User: A loop tyrosine stands out in this site on NadR, a bacterial transcription repressor, with a minibinder's helix and strands gathered around it.

The target sequence is: MRLSGEERRNNILEILAAASEPISGSKLSKELGVSRQVIVTDIALIKATHPDLVATNSGYILMHASNTRRVYKVRHTNEQIEDELSAIVDLGGSVQNVYVEHKVYGTITAPLQISSKRDIQNYLRDMRSGVSSPLSTITDGYHYHLIEARSEAILDEIEEALDKKGYLIETQKAPVIYEPKYYSNI

The starting binder is: MPVVEVVRAKKADETPLEVLEKLRRRLERAAEELGLPPLEEGRLAAYFDPDDDPDYSDVAMIYFPPR

The two are predicted to dock like this:
Amino acid sequence: MRLSGEERRNNILEILAAASEPISGSKLSKELGVSRQVIVTDIALIKATHPDLVATNSGYILMHASNTRRVYKVRHTNEQIEDELSAIVDLGGSVQNVYVEHKVYGTITAPLQISSKRDIQNYLRDMRSGVSSPLSTITDGYHYHLIEARSEAILDEIEEALDKKGYLIETQKAPVIYEPKYYSNI
Amino acid sequence: MPVVEVVRAKKADETPLEVLEKLRRRLERAAEELGLPPLEEGRLAAYFDPDDDPDYSDVAMIYFPPR
Repeated sequence: MRLSGEERRNNILEILAAASEPISGSKLSKELGVSRQVIVTDIALIKATHPDLVATNSGYILMHASNTRRVYKVRHTNEQIEDELSAIVDLGGSVQNVYVEHKVYGTITAPLQISSKRDIQNYLRDMRSGVSSPLSTITDGYHYHLIEARSEAILDEIEEALDKKGYLIETQKAPVIYEPKYYSNI
Repeated sequence: MPVVEVVRAKKADETPLEVLEKLRRRLERAAEELGLPPLEEGRLAAYFDPDDDPDYSDVAMIYFPPR
């Protein structure tokens, strides 16, 4: 039975909200009876109004709003990436993503999900092997991280640490969650 | 309403900029076919998501036309 796109996207949100583990795009495709490409399109549209929808290597999840979040605008060299990420993780931060603002392509976002020293090492290995490259090279080292922590105090400590290292440009409030009118008014 | 283009990209075969340019060109054609304003008049966003196969990414670009 075919669902409208809106009904299907609501079903995706319900599936993710009920899940105890990440749900892959392939599983969503099978469960909803649509192609993988349709699922990828749906996820992109949902992300526009649900910044708590997170892609991981194992699938999609909805992050609960129990933790606090802050956006950090930073600039540093590629050689300083490990130092930046280590400072954040050592203080109890989890780096959810990286994004850049590009004058031609708009906002470009990629997930990171870096919460541990092991995550940092995996990320650095991927960059050295050429499997992936940092988005910040597109924008001369300027980029943004959405960082999650258990408290505002930890986010303040991260802000201070990054500022002392000379990496911090500014901080911003995390995007508002569940504001569907944000895009419906376009 | 937003217009979306997606691709499954093999990381070894295409740089991020190459993927973004391919998607932007597809959005340009889609917007033209739908009679929407040029992309420069609206907003773009892109997402690089992992795929089940770690050698690939699911990449989407969204065009939000002006009102």

How do they fit together?

Reply: All structures and binding effects discussed here are predictions, and nothing has been measured. That tyrosine is target Y105. Binder L17, L20, R24, L44 and M61 surround it, and binder E21 hydrogen-bonds to it. The binder's second strand pairs backbone to backbone with target T107 and T109, while its first and third strands lie against the target helix running from R36 to A48.

User: Round 1 tries A45V, in the binder's second strand. What happens?

Reply: It underperforms the starting design in silico. Binder A45 only grazes target Y105 and T107, and with valine there is no reliable bound pose. Valine generally suits strands, and those faint contacts don't explain the loss. The starting design remains the current lead.

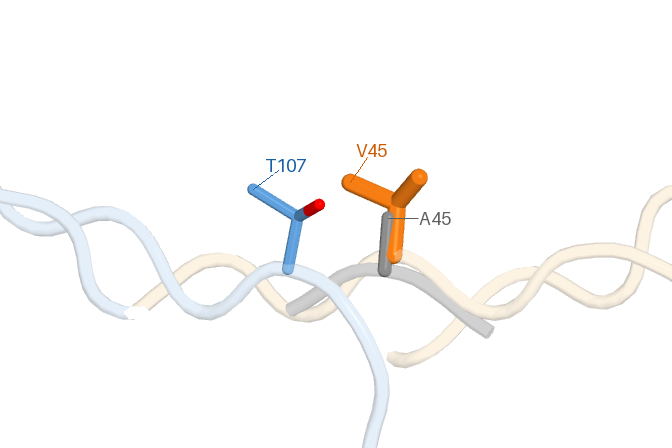
A45V is shown with target T107, with the old side chain gray, the new one orange and target residues blue. In every panel, a dashed line is a polar contact in that particular model; only those that persist from model to model count as bonds in the text.

User: And round 2, D49E, at the end of that strand?

Reply: Predicted affinity increases. Binder D49 forms a salt bridge with target K47 and rests against target A55. Glutamate keeps the bridge but leans on target Y60 instead. Its extra methylene probably lets it reach the ring while holding its charge near the lysine. D49E is carried forward in the current lead.

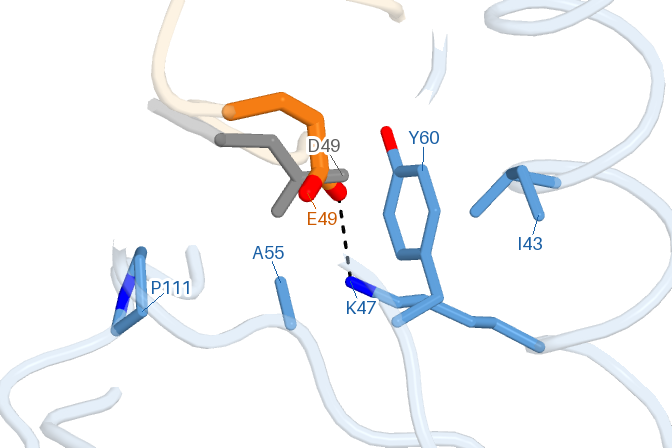
D49E is shown among target I43, K47, A55, Y60 and P111.

User: What does P16I, in the binder's first helix, do in round 3?

Reply: The modelled interaction gets much weaker. Binder P16 has no consistent contact with the target, and the isoleucine variant cannot be placed with confidence. Proline often suits the start of a helix, but the contacts offer no explanation here. The swap is dropped.

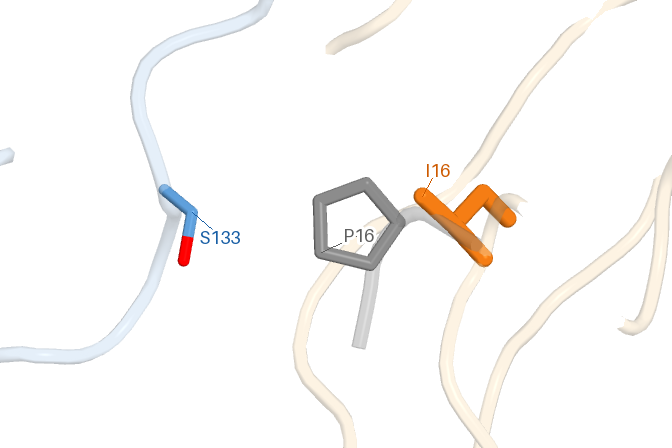
P16I is shown with target S133.

User: Round 4 combines a loop swap and a strand swap, K11H+E49H. How does it fare?

Reply: It is inferior to the current lead by the score. Binder K11 lies against target V131, which histidine hardly reaches. Binder H49 touches and hydrogen-bonds to target Y60, but the salt bridge to target K47 is gone. Losing that charge pair is a plausible cost, though the swaps aren't tested separately. Neither is kept.

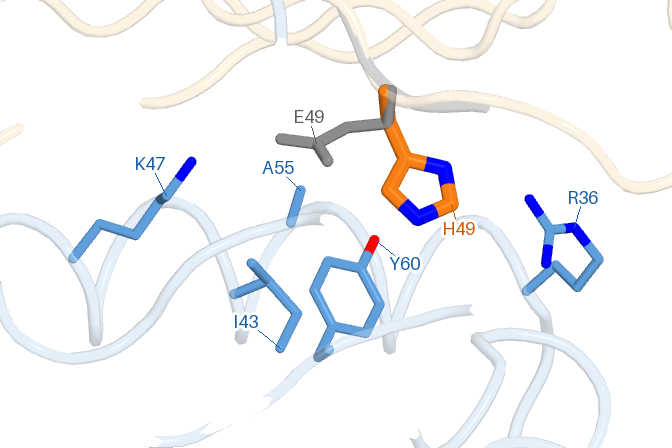
E49H is shown with target R36, I43, K47, A55 and Y60.

User: What about A45K, in the second strand, for round 5?

Reply: Predicted affinity decreases, so the current lead stands. Like alanine, the lysine only brushes target Y105 and T107, adding a faint touch on target A48. It finds no charged partner, and elsewhere binder R24 loses contact with target V104, which may contribute.

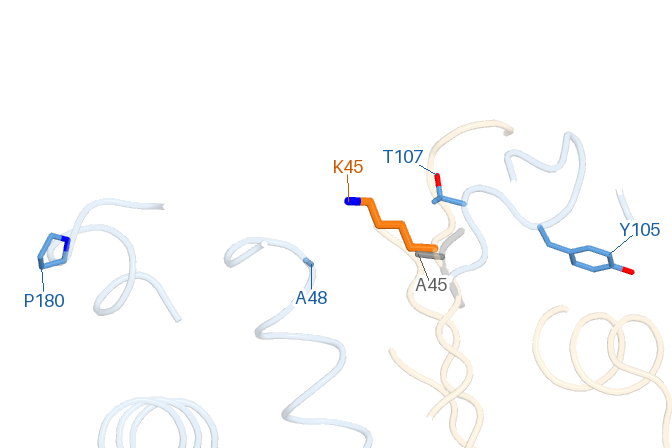
A45K is shown with target A48, Y105, T107 and P180.

User: Round 6 tries P16I+A45K. What is the result?

Reply: The pair outperforms the current lead in silico, and both swaps are carried forward. Where proline had no lasting contact, binder I16 now nestles against target V131, L135 and I138, a hydrophobic patch suited to its branched side chain. Target V131 also gains a backbone hydrogen bond with binder E14 and a contact with binder F48. Binder K45 merely skims target T107.

Each swap loses on its own, so the gain belongs to the combination. The contacts don't reveal why they depend on each other.

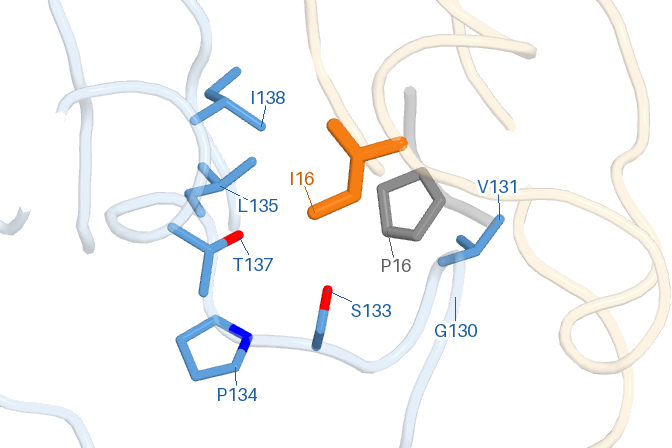
P16I is shown with target G130, V131, S133, P134, L135, T137 and I138.

User: How does I16A, at that same helix position, do in round 7?

Reply: It is expected to reduce affinity. Alanine gives up the contacts with target V131, L135 and I138, and binder E14 and F48 lose their links to V131 too. This suggests that isoleucine's bulk matters in this background, and that simply removing proline isn't enough. I16 stays.

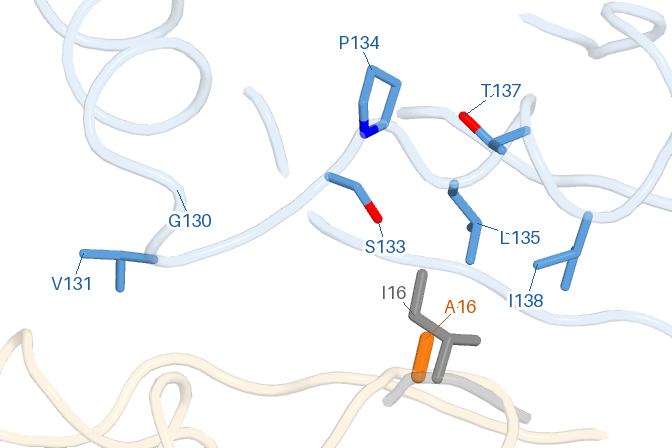
I16A is shown with target residues including V131, L135 and I138.

User: Round 8 is S57V, in the binder's third strand. What follows?

Reply: The modelled interaction gets stronger, and S57V joins the current lead. Serine and valine both make only glancing contact with target V131, so direct packing doesn't explain it. Elsewhere, binder P50 gains a hydrogen bond from its backbone to target R36, and binder I62 meets target L45. Valine's preference for strands may steady the sheet, but that is an inference.

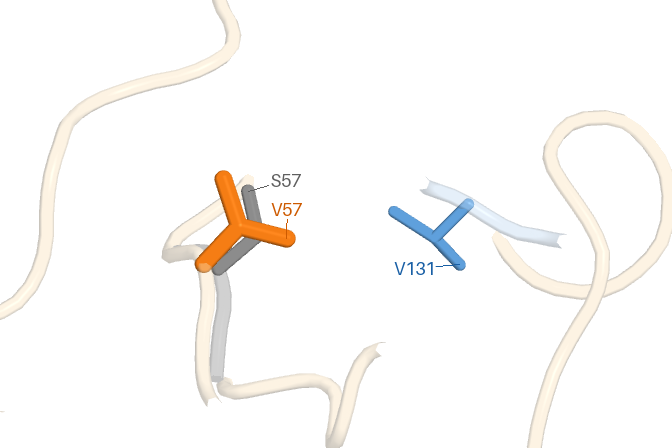
S57V is shown with target V131.

User: And A46F, in the middle of the second strand, in round 9?

Reply: It underperforms by a wide margin in silico and is dropped. Binder A46 makes backbone hydrogen bonds with target T107 and T109, with its methyl against target I108. With phenylalanine, no dependable pose emerges. There is probably too little room for a ring where the strands pair so closely.

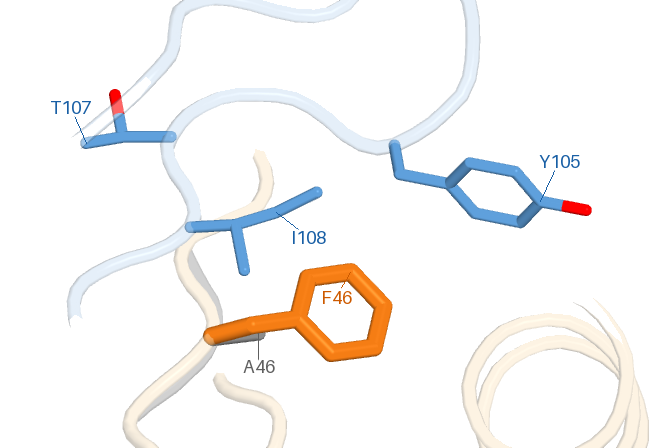
A46F is shown with target Y105, T107 and I108.

User: Round 10 moves along that strand to F48D. What happens?

Reply: Predicted affinity decreases sharply. The ring of binder F48 sits against target I108, A110 and L135. Aspartate keeps the backbone hydrogen bond to target T109 and the contact with A110, but loses I108 and L135. The likely cost is lost hydrophobic packing plus a charge in nonpolar surroundings. A new contact between binder E49 and target V40 doesn't make up for it, and F48 is retained.

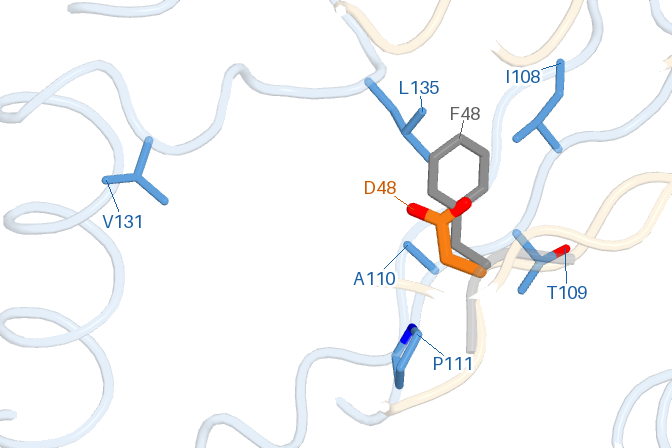
F48D is shown with target I108, T109, A110, P111, V131 and L135.

User: Round 11 tries I16A in the helix again, now with V57 present. How does it compare?

Reply: It is inferior by the score. Alanine just grazes target V131 and no longer reaches target L135 or I138. As in round 7, a methyl group seems too small for this patch, and the current lead keeps isoleucine.

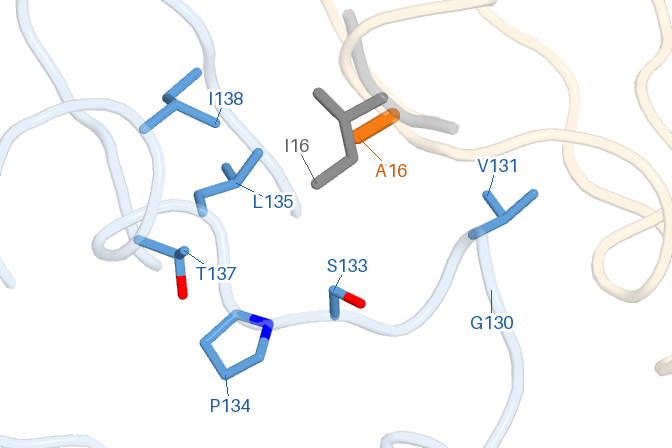
I16A is shown with target G130, V131, S133, P134, L135, T137 and I138.

User: What about the neighboring helix position, with L17D in round 12?

Reply: The modelled interaction gets weaker. Binder L17 presses against target Y105 and I138, whereas aspartate hardly meets either. A short, charged side chain is probably a poor partner for the ring and the aliphatic surface beside it. Binder T15 picks up a contact with target G130, but the swap isn't kept.

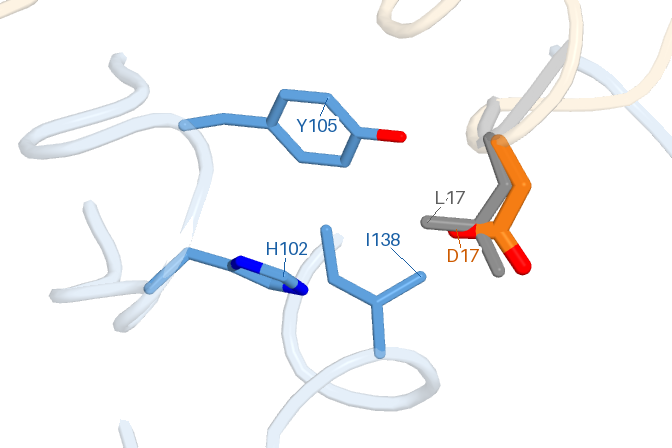
L17D is shown with target H102, Y105 and I138.

User: Round 13 is V4I, in the binder's first strand. What does it do?

Reply: Predicted affinity is essentially unchanged. Either side chain rests on target T41 and L45, so the extra carbon appears to add little. Binder T15 and V57 gain contacts with target G130 and V131 respectively, while binder P2 loses target L45. The current lead keeps valine.

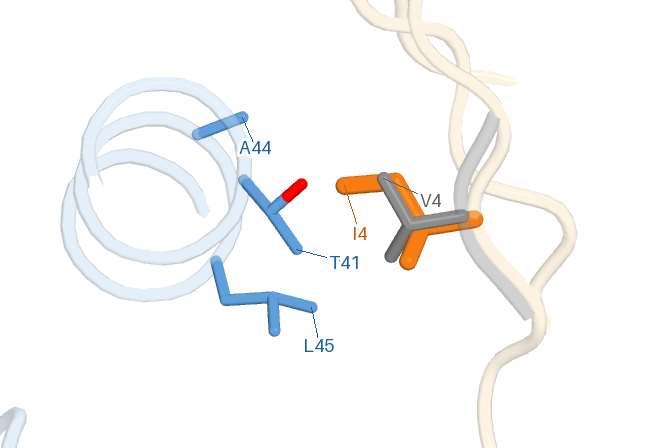
V4I is shown with target T41, A44 and L45.

User: Round 14 changes the helix and second strand together, with L20Y+E49Y. How does that go?

Reply: It is expected to reduce affinity greatly. In the current lead, binder L20 fits against target Y105 and I108, while binder E49 forms its salt bridge with target K47 and hydrogen-bonds to target Y60. The variant has no trustworthy pose. Crowding at position 20 or the lost charge at 49 could be responsible, and this round can't separate them. Both swaps are discarded.

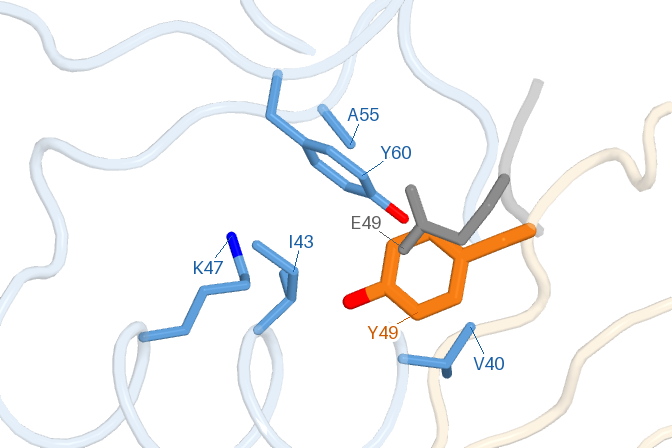
E49Y is shown with target V40, I43, K47, A55 and Y60.

User: What comes of A46P, in the second strand, in round 15?

Reply: It is far inferior by the score. Proline touches target Y105 and I108 and keeps the backbone hydrogen bond with target T109, but the one with target T107 disappears. Proline has no amide hydrogen to donate, which likely disrupts the strand pairing. Binder E49 also loses its hydrogen bond to target Y60, and binder M61 leaves target Y105, although binder V57 gains contact with target V131. A46 stays.

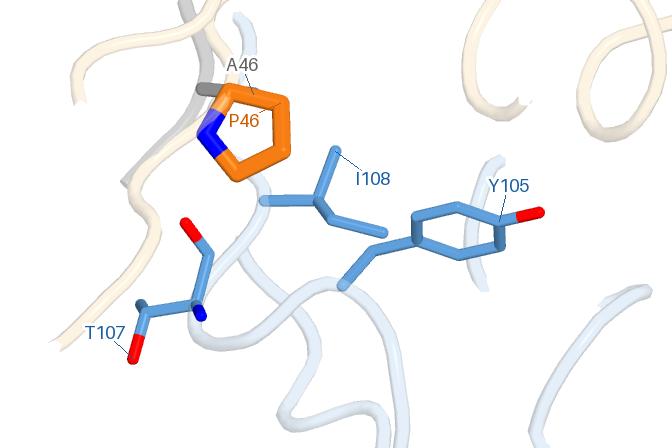
A46P is shown with target Y105, T107 and I108.

User: And round 16, A46F+Y47F, side by side in that strand?

Reply: The pair underperforms heavily in silico and isn't kept. In the current lead, binder A46 pairs with the target strand, and binder Y47 lies against target A44, K47 and T109. The variant yields no reliable placement. A46F does similar damage alone, so it could account for this result, and the effect of removing the tyrosine hydroxyl remains unknown.

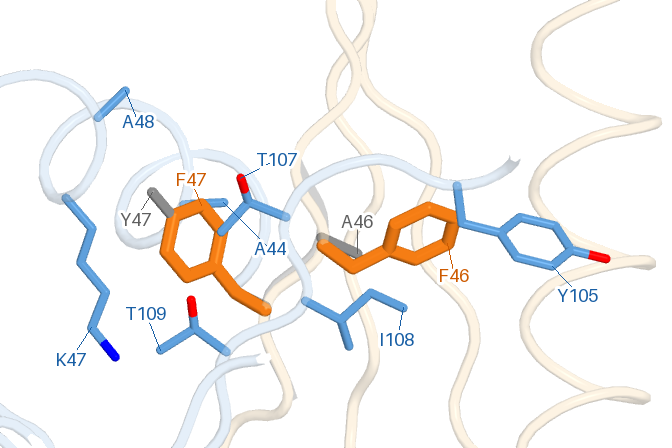
A46F+Y47F is shown with target A44, K47, A48, Y105, T107, I108 and T109.

User: Which design is best overall?

Reply: The lead from round 8, carrying P16I+A45K+D49E+S57V. It far outperforms the starting design in silico, and its interface is predicted with confidence.

Its sequence is: MPVVEVVRAKKADETILEVLEKLRRRLERAAEELGLPPLEEGRLKAYFEPDDDPDYVDVAMIYFPPR

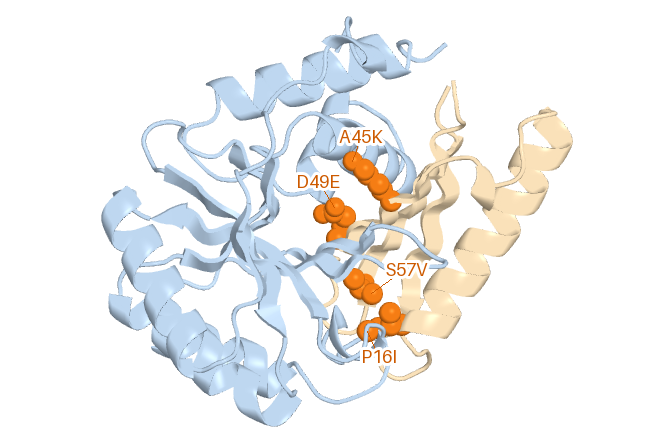
The final complex is shown with the target pale blue, the binder pale orange and the side chains that differ from the start as orange spheres.

User: So what does this target want from a binder?

Reply: The predictions favor a binder strand whose backbone, at positions 44, 46 and 48, pairs with target T107 and T109. Position 46 appears to need a small residue with a free amide hydrogen, such as alanine.

Around that strand, they favor substantial hydrophobic side chains: binder F48 against target I108, A110 and L135, binder L17 and L20 around target Y105, and binder I16 on target V131, L135 and I138. I16 helps only in designs that also carry K45. Valine is preferred to serine at binder position 57, perhaps indirectly, while valine and isoleucine serve about equally at position 4.

At the polar end, glutamate is the best residue tried at binder position 49, reaching target K47 and Y60. Binder D51 and D58 form salt bridges with target R36, though no round tests them.

The predictions argue against a large ring or proline at binder position 46, aspartate at 17 or 48, shrinking I16 to alanine, and replacing A45 with valine or lysine on its own.